How does an antibody grip an exposed acidic loop whose carboxylates and backbone are already well solvated? It must replace the hydrogen bonds of the water it displaces and find nonpolar surface to bury. The PX domain of zebrafish sorting nexin-30 presents such a loop beside a partly hydrophobic helical surface. All structures and binding effects here are computed predictions, not measurements.

Target sequence: RDLFVTVDDPKKHVSTMETYITYRVCTKTTRTEFDLPEYSVRRRYQDFDWLRIKLEDSQPTHLIPPLPEKFVMKGVVDRFSEEFVETRRKALDKFLKRVADHPVLSFNEHFNAFLSAKDLNK

Starting antibody Fv: VH: EVQLVESGAEVKKPGSSVKVSCKASGGSLDDYRISWVRQAPGQGLEWMGRINPSQDATRYAQKFQGRVTITADESTSTAYMELSSLRSEDTAVYYCARSDALGFLGKLDYWGQGTTVTVSS VL: QSALTQPASVSGSLGQSVTISCTGTSSNIGVYLGVSWYQQHPGKAPNLMIYDTNRSSGVSNRFSGSKSGNTASLTISGLQAEDEADYYCSSLNTKTGEVFGGGTKLTVL

Backbone model:
């Protein structure tokens, strides 16, 4: 196995504009399409959804692993509760590991950018 | 307009070292990878390695591991390739080429003019 | 090192089409990573023509790239005299780095 990913260390961010959670995404790899053997970046749910969409667009003949439910529908659920955040972290971790283990999706350029780029704007 | 300008031709003796520079005019190295590719007379292209300056990351072809050092100086927008323990078979034109730091690695869309290095006794 | 195999030479007549092949293995061309094609005229630096299956900026639509299994192909239609050059394919080997094919000399008759 030449590509390992983890999603851990959720952190809450509060500003006057919004409140959101970021997760640490760590990568260890021997693959030559990566510039470094290890990466550590922070990503939020929207970034994972961006990746899912890019994978669907670029690889329409492959089943893309599901993301955890985008939550806002219930109104009473505390999406910043420790229980919710840990549940989501586990699902994001599972999603990313399934992409990393995939014989085609793991080579996708958007996945590479998701794991390695400082800023995903583009 | 982006240009890669390499240092001038060099004549070297066996056993010595050569250091070729590659200056990116009109831009910064932060958004780019720089690859080094050489071509011996009458021969094909041979990848030597690359650097991603923004990540301070280098990767070398196994054939050159231990003899090649690729570096970059962001303040001067210049990349360098140093090849040591030169032999006559290192006689070649040495090119630098760039790709986007986050883009497809195989998109080497700008190339330097080439630096001829001749190794002779 | 894992070499990409190209024919040493190909030829075609003005106005016709020619295809240059580039054959590798399942660990380079057969992997999802793209294949690139470079044109090199004598005394000049290589010029990127195709990356993956896309044409580089400013490259004529007479140039097209395709891939099937472990073989990539560069097709040049409507051959013109200036197409006479050396052509190189390249690919990434996920374990050893970038590799180039041996090159193909195209002669336009």
């Amino acid at each position: 196995r030449d590509l390992f990913v983890t999603v851990d260390d959720p952190k809450k961010h509060v500003s006057t504009m919004e409140t959101y959670i970021t997760y640490r995404v760590c990568t260890k790899t021997t693959r030559t399409e990566f510039d470094l053997p290890e990466y550590s970046v922070r990503r939020r749910y929207q970034d994972f959804d961006w990746l899912r969409i890019k994978l669907e667009d670029s690889q329409p003949t492959h089943l893309i692993p599901p993301l955890p439910e985008k939550f806002v529908m219930k109104g009473v659920v505390d999406r910043f509760s420790e229980e919710f955040v840990e549940t989501r972290r586990k699902a994001l971790d599972k999603f990313l590991k399934r992409v990393a283990d995939h014989p085609v999706l793991s080579f996708n350029e958007h996945f590479n950018a998701f794991l390695s780029a400082k800023d995903l704007n583009k | 307009e982006v240009q890669l300008v390499e240092s001038g031709a060099e004549v070297k003796k066996p056993g010595s070292s050569v250091k070729v520079s590659c200056k990116a005019s009109g831009g910064s190295l932060d958004d780019y990878r720089i690859s080094w590719v050489r071509q011996a007379p009458g021969q094909g292209l041979e990848w030597m390695g690359r650097i991603n300056p923004s990540q301070d990351a280098t990767r070398y072809a196994q054939k050159f591991q231990g003899r090649v050092t690729i570096t970059a100086d962001e303040s001067t927008s210049t990349a360098y390739m140093e090849l040591s323990s030169l032999r006559s078979e290192d006689t070649a034109v040495y090119y630098c080429a760039r790709s986007d730091a986050l883009g497809f690695l195989g998109k080497l869309d700008y190339w330097g003019q080439g630096t001829t290095v001749t190794v002779s006794s | 090192q894992s070499a990409l195999t190209q024919p040493a030479s190909v030829s075609g007549s003005l106005g016709q089409s020619v295809t240059i092949s580039c054959t590798g293995t399942s660990s380079n061309i057969g992997v999802y990573l793209g294949v690139s094609w470079y044109q090199q005229h004598p005394g000049k630096a290589p010029n990127l023509m195709i990356y993956d299956t896309n044409r580089s900026s400013g490259v004529s639509n007479r140039f097209s790239g395709s891939k099937s299994g472990n073989t990539a192909s560069l097709t040049i239609s409507g051959l013109q005299a200036e197409d006479e050059a050396d052509y190189y394919c390249s690919s990434l080997n996920t374990k050893t780095g970038e590799v180039f094919g041996g090159g193909t000399k195209l002669t336009v008759l």

Numbering is sequential along each chain, and residues without a heavy-chain or light-chain label belong to the target. Initially, the heavy chain meets the loop around D35, while the light chain touches T32, E33 and the helical F107. Each candidate is compared with the parent sequence, the best design so far.

Problem. The heavy-chain mutations are Q to N at position 55 and R to H at 59; the light-chain mutations are Y to Q at 32 and T to N at 94. In order, the old residues touch L36 and Y39; T32 and F34; Q59, V104 and F107; and T32 and F107. What follows?

Solution. Predicted affinity decreases slightly, and the parent sequence stays. Heavy-chain H59 and light-chain N94 keep the backbone hydrogen bonds, the latter adding a bond to D2. However, heavy-chain N55 only grazes the loop and light-chain Q32 loses contact, so reduced packing may be responsible.

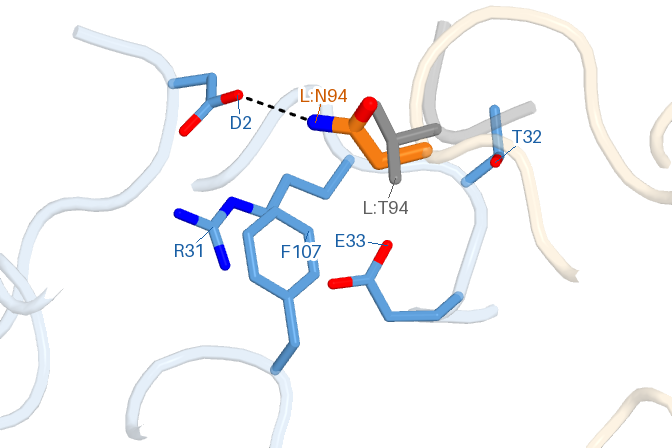
Light-chain T to N at position 94 near D2, T32 and F107, with the old side chain gray, the new orange and target residues blue. Dashes in these pictures mark polar contacts in a single prediction; the description keeps to bonds found in a majority of the models.

Problem. Heavy-chain D to P at position 100 and G to Y at 103 replace residues without stable contacts. Light-chain V to A at 31 shortens a side chain resting on F107. How does this candidate fare?

Solution. Predicted affinity increases, and all three mutations carry forward. Heavy-chain Y103 lies against E109, H110 and A113, while light-chain A31 still reaches F107. The ring plausibly buries helical surface that glycine leaves open, though its contribution is not isolated.

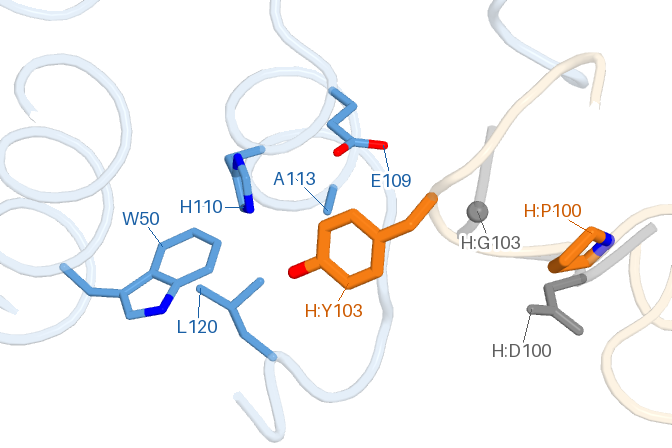
Heavy-chain G to Y at position 103 and D to P at 100, with E109, H110 and A113.

Problem. Heavy-chain R to N at position 33 and R to W at 50 accompany light-chain G to Y at 97. Both arginines form salt bridges with D35, heavy-chain R50 also bonds to the T32 backbone, and the glycine brushes T32. What happens?

Solution. Predicted affinity decreases sharply, and the candidate is dropped. The antibody can no longer be placed reliably. Removing both positive partners of D35 is a likely cause, although the added bulk could also interfere.

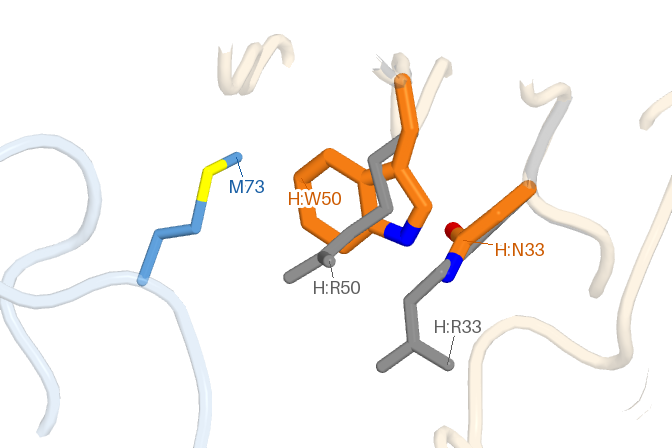
Heavy-chain R to W at position 50 and R to N at 33, with M73 and the old binder overlaid on the new pose.

Problem. Heavy-chain P to N at position 100 alters a noncontacting residue. The light chain takes A to V at 31, against F107; N to H at 93, bonded to T32; and T to S at 94, touching T32, E33 and F107. What is the effect?

Solution. Predicted affinity is essentially unchanged, so the parent sequence remains. Light-chain V31 touches F107, and the bonds to T32 survive, presumably because they use the antibody's backbone. Light-chain S94 lacks the bond to E33, but light-chain Y32 gains one, perhaps compensating.

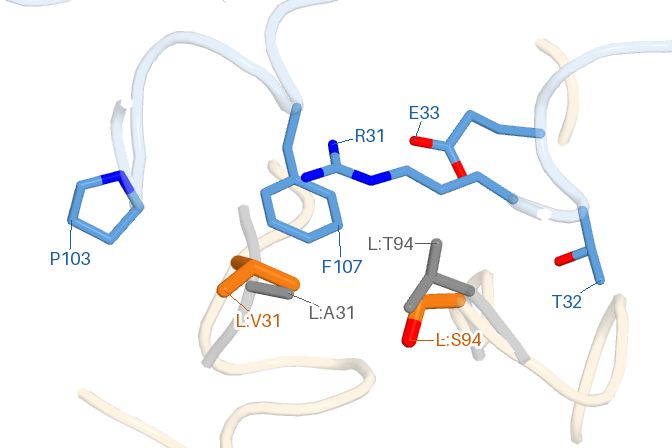
Light-chain T to S at position 94 and A to V at 31, with T32, E33 and F107.

Problem. Heavy-chain L to G at position 105 removes a side chain lying against E33. What happens when it is paired with light-chain T to S at 94, where threonine contacts T32, E33 and F107?

Solution. The pair decreases predicted affinity and is discarded. E33 loses the leucine's packing and the threonine's hydrogen bond, and heavy-chain L102 leaves A113 and A117. Since the previous candidate tolerates this serine, the glycine is the likelier cause, perhaps by loosening its loop.

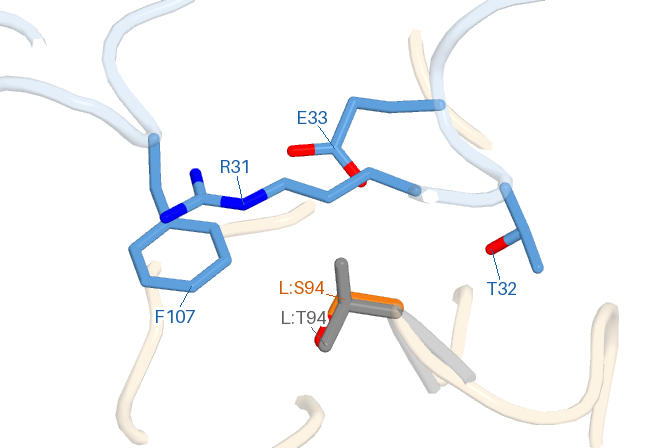
Light-chain T to S at position 94 beside T32, E33 and F107.

Problem. Heavy-chain Q to L at position 55 changes a contact with L36, and Y to E at 103 replaces the ring on E109, H110 and A113. Light-chain L to I at 33 and T to S at 94 alter neighbours of E33 and F107, the threonine also bonding to T32. Which way does the prediction move?

Solution. Predicted affinity decreases, and nothing is kept. Heavy-chain L55 covers D35 and L36, and both light-chain replacements keep F107 but release E33. Heavy-chain E103 finds no lasting partner; losing the ring and bringing negative charge near E109 probably both hurt.

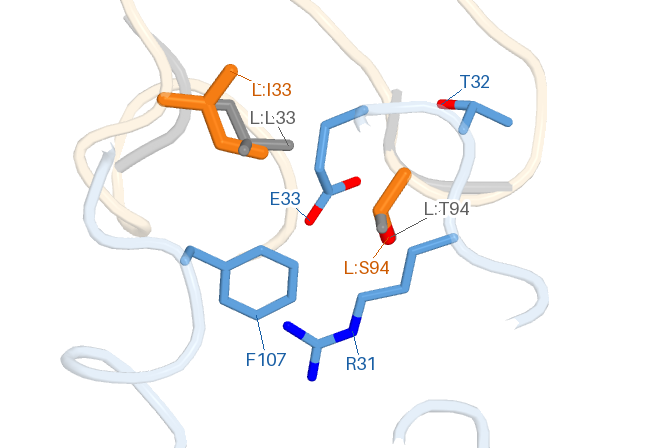
Light-chain T to S at position 94 and L to I at 33, with R31, E33 and F107.

Problem. The heavy chain takes R to K at position 33, R to T at 59, L to Y at 102 and Y to N at 103. The old residues respectively pair with D35, bond to the T32 and F34 backbone, touch A113 and A117, and cover E109, H110 and A113. What results?

Solution. A large decrease in predicted affinity rules this candidate out. No dependable binding geometry emerges. Disturbing the loop and helix contacts together may leave too little to orient the antibody.

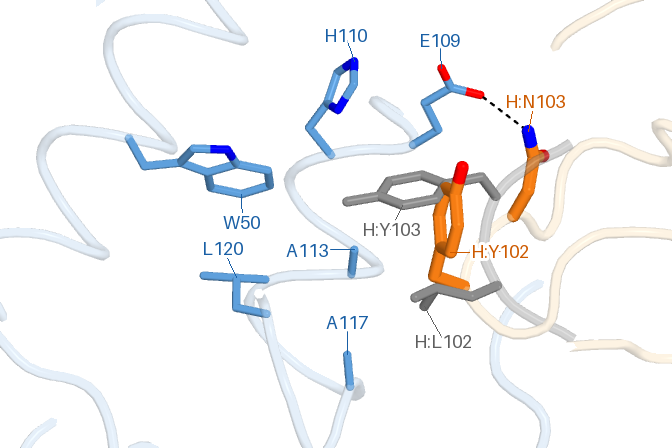
Heavy-chain Y to N at position 103 and L to Y at 102, with H110, A113 and A117.

Problem. Heavy-chain D to N at position 30, F to G at 104 and L to F at 108 join light-chain S to A at 56. Only heavy-chain F104 has a persistent contact, through its backbone to E109. Do these mutations matter?

Solution. Predicted affinity increases slightly, making this the parent sequence. Heavy-chain G104 preserves the backbone bond, and the other new residues remain out of contact. Heavy-chain Q55 gains packing against D35 and Y39, but the contacts offer no clear explanation.

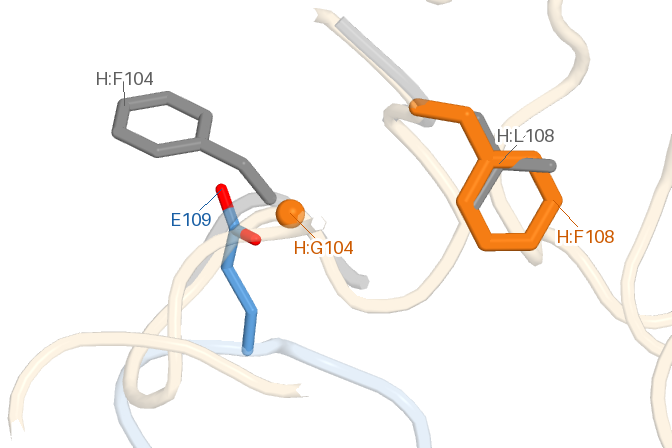
Heavy-chain F to G at position 104 and L to F at 108, with E109.

Problem. Heavy-chain R to K at position 33 changes a salt-bridge partner of D35, and light-chain T to N at 96 changes a residue skimming T32. How does the pair compare?

Solution. Predicted affinity decreases, leaving the parent sequence in place. Lysine still pairs with D35 and asparagine still skims T32, but heavy-chain Q55 loses D35 and Y39. Arginine's broad, flat guanidinium may organize this region better than lysine's ammonium, though either mutation could contribute.

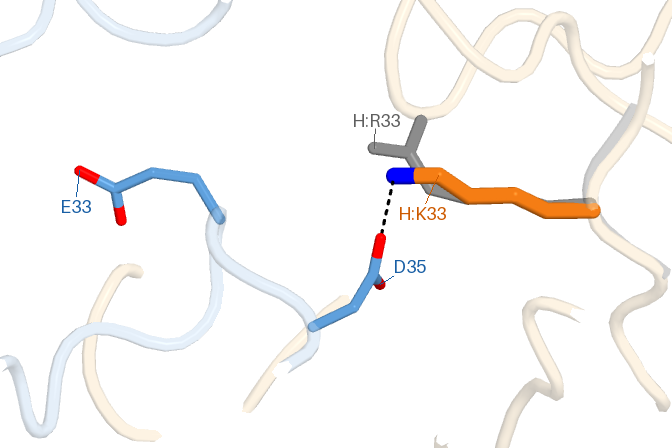
Heavy-chain R to K at position 33 near E33 and D35.

Problem. The heavy chain takes R to Q at position 50 and N to L at 52. The arginine engages D35 and the T32 backbone, while the asparagine hydrogen-bonds to D35. What is expected?

Solution. Predicted affinity decreases steeply, and neither mutation is retained. Both new side chains make only glancing contact with D35. A carboxylate at an interface needs hydrogen-bond donors, and their loss probably explains the result.

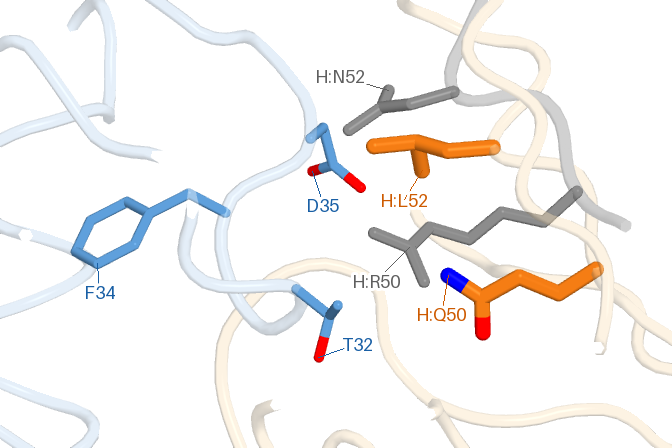
Heavy-chain R to Q at position 50 and N to L at 52, with T32, F34 and D35.

Problem. Light-chain T to N at position 94 replaces a partner of T32, E33 and F107, while T to H at 96 replaces a marginal contact with T32. What do they do together?

Solution. They decrease predicted affinity and are set aside. Light-chain H96 remains peripheral. Light-chain N94 keeps F107 and the backbone pairing with T32, but loses the other bond to T32 and the bond to E33. Asparagine may fit here less neatly than a small hydroxyl-bearing residue.

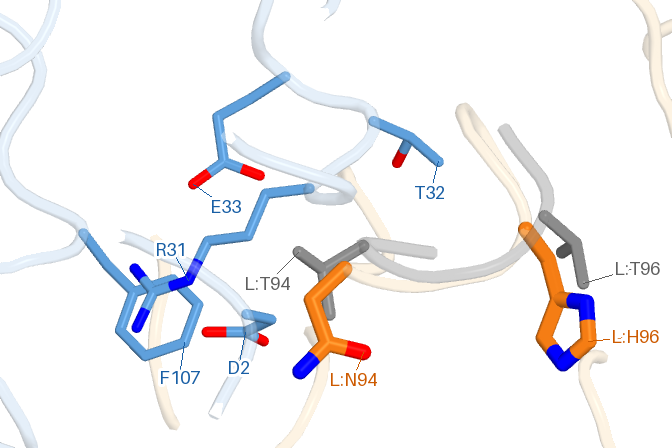
Light-chain T to N at position 94 and T to H at 96, with T32, E33 and F107.

Problem. Heavy-chain L to G at position 102, Y to L at 103 and L to G at 105 shrink side chains that collectively cover E33, E109, H110, A113 and A117. How does the prediction respond?

Solution. Predicted affinity decreases only slightly, and the parent sequence stands. Little packing survives at these positions, but heavy-chain R33, R50 and R59 gain bonds to the target loop's backbone. That may explain why the cost is milder than for the earlier candidate carrying heavy-chain G105.

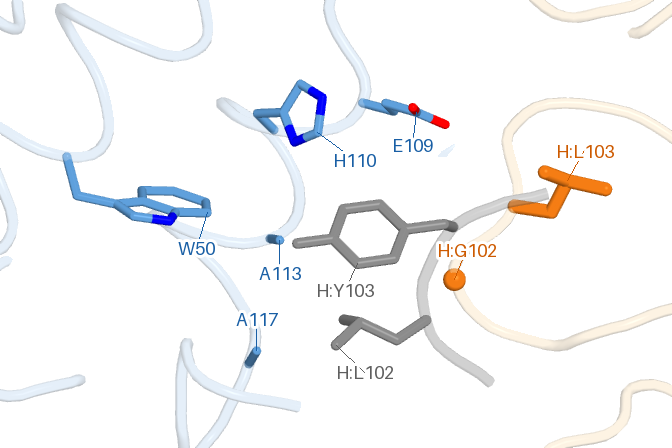
Heavy-chain Y to L at position 103 and L to G at 102, with E109, A113 and A117.

Problem. Heavy-chain R to N at position 33 and R to Y at 50 replace the salt-bridge partners of D35. Light-chain T to R at 94 replaces contacts with T32, E33 and F107, and K to N at 95 a faint one with T32. What is the outcome?

Solution. Predicted affinity decreases greatly, and the candidate is rejected. Its placement is too uncertain to assign contacts. D35 again loses both cationic partners, a plausible cause, and light-chain R94 may also crowd the loop.

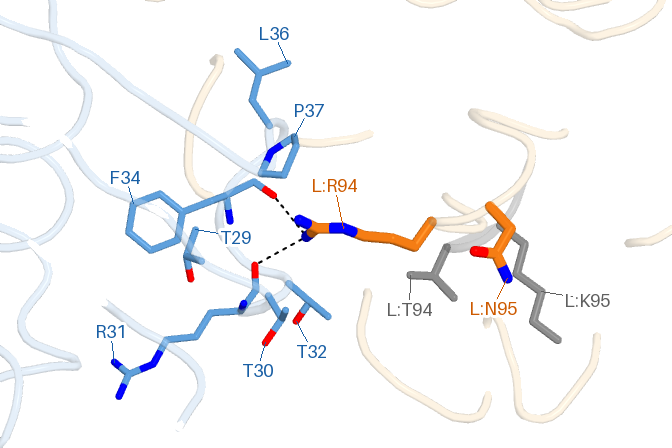
Light-chain T to R at position 94 and K to N at 95, with R31, T32 and F34 and the old binder overlaid on the new pose.

Problem. Heavy-chain S to N at position 28 changes a noncontacting residue, and Q to L at 55 replaces one that touches D35 and hydrogen-bonds to Y39. Where does this lead?

Solution. A slight increase in predicted affinity carries both mutations forward. Heavy-chain N28 makes no regular contact, while heavy-chain L55 settles against D35 and L36. Nonpolar packing may repay the lost hydrogen bond; in the earlier candidate with this leucine, other mutations could have masked any benefit.

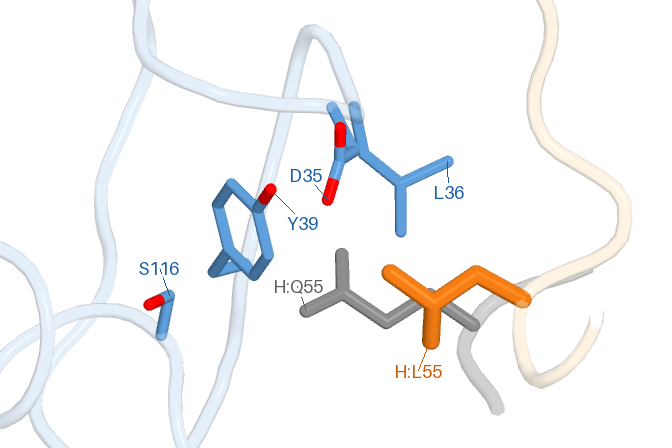
Heavy-chain Q to L at position 55 beside D35, L36 and Y39.

Problem. Heavy-chain R to Y at position 50 replaces a residue holding D35 and the T32 and F34 backbone. Heavy-chain L to N at 55 replaces one resting on D35 and L36. How does this combination fare?

Solution. Predicted affinity holds about level, and the parent sequence is retained. Both new residues hydrogen-bond to D35, and heavy-chain R33 gains a bond to the E33 backbone. Neutral donors can apparently substitute for one salt bridge when heavy-chain R33 and N52 remain.

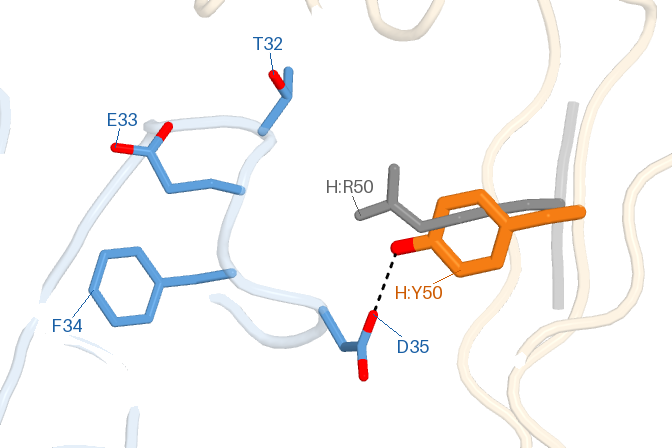
Heavy-chain R to Y at position 50 with T32, F34 and D35.

The best design is the fourteenth candidate, with a large increase in predicted affinity over the start. Its mutations give heavy-chain N28, N30, L55, P100, Y103, G104 and F108, and light-chain A31 and A56.

Final sequence: VH: EVQLVESGAEVKKPGSSVKVSCKASGGNLNDYRISWVRQAPGQGLEWMGRINPSLDATRYAQKFQGRVTITADESTSTAYMELSSLRSEDTAVYYCARSPALYGLGKFDYWGQGTTVTVSS VL: QSALTQPASVSGSLGQSVTISCTGTSSNIGAYLGVSWYQQHPGKAPNLMIYDTNRASGVSNRFSGSKSGNTASLTISGLQAEDEADYYCSSLNTKTGEVFGGGTKLTVL

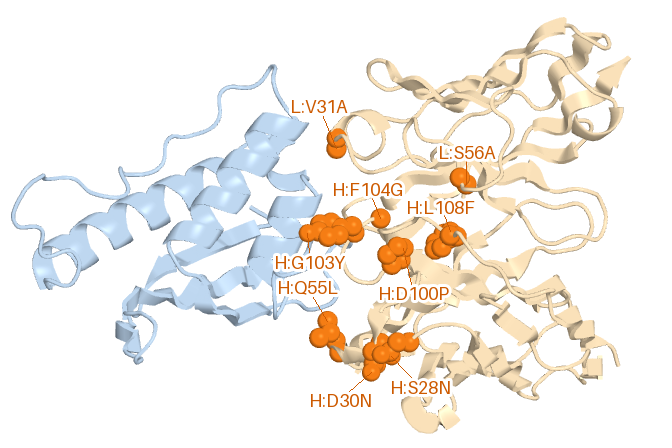
The final complex, with the target pale blue, the binder pale orange and side chains differing from the start as orange spheres.

The predictions chiefly favor positive charge and hydrogen-bond donors around D35, supplied by heavy-chain R33, R50 and N52. Heavy-chain Y50 is tolerated together with heavy-chain N55. The target loop's backbone is held by heavy-chain R59 and by light-chain position 94, where threonine is favored and serine sometimes tolerated.

Around this polar core, they favor an aromatic ring at heavy-chain 103 against the helix, and leucines at heavy-chain 55, 102 and 105 against L36, A117 and E33 respectively. Light-chain A31, Y32 and L33 supply nonpolar surface for V104 and F107. Although the evidence comes from combined mutations, the predictions argue against stripping D35 of donors, treating lysine as equivalent to heavy-chain R33, enlarging light-chain 94, or placing an acid near E109.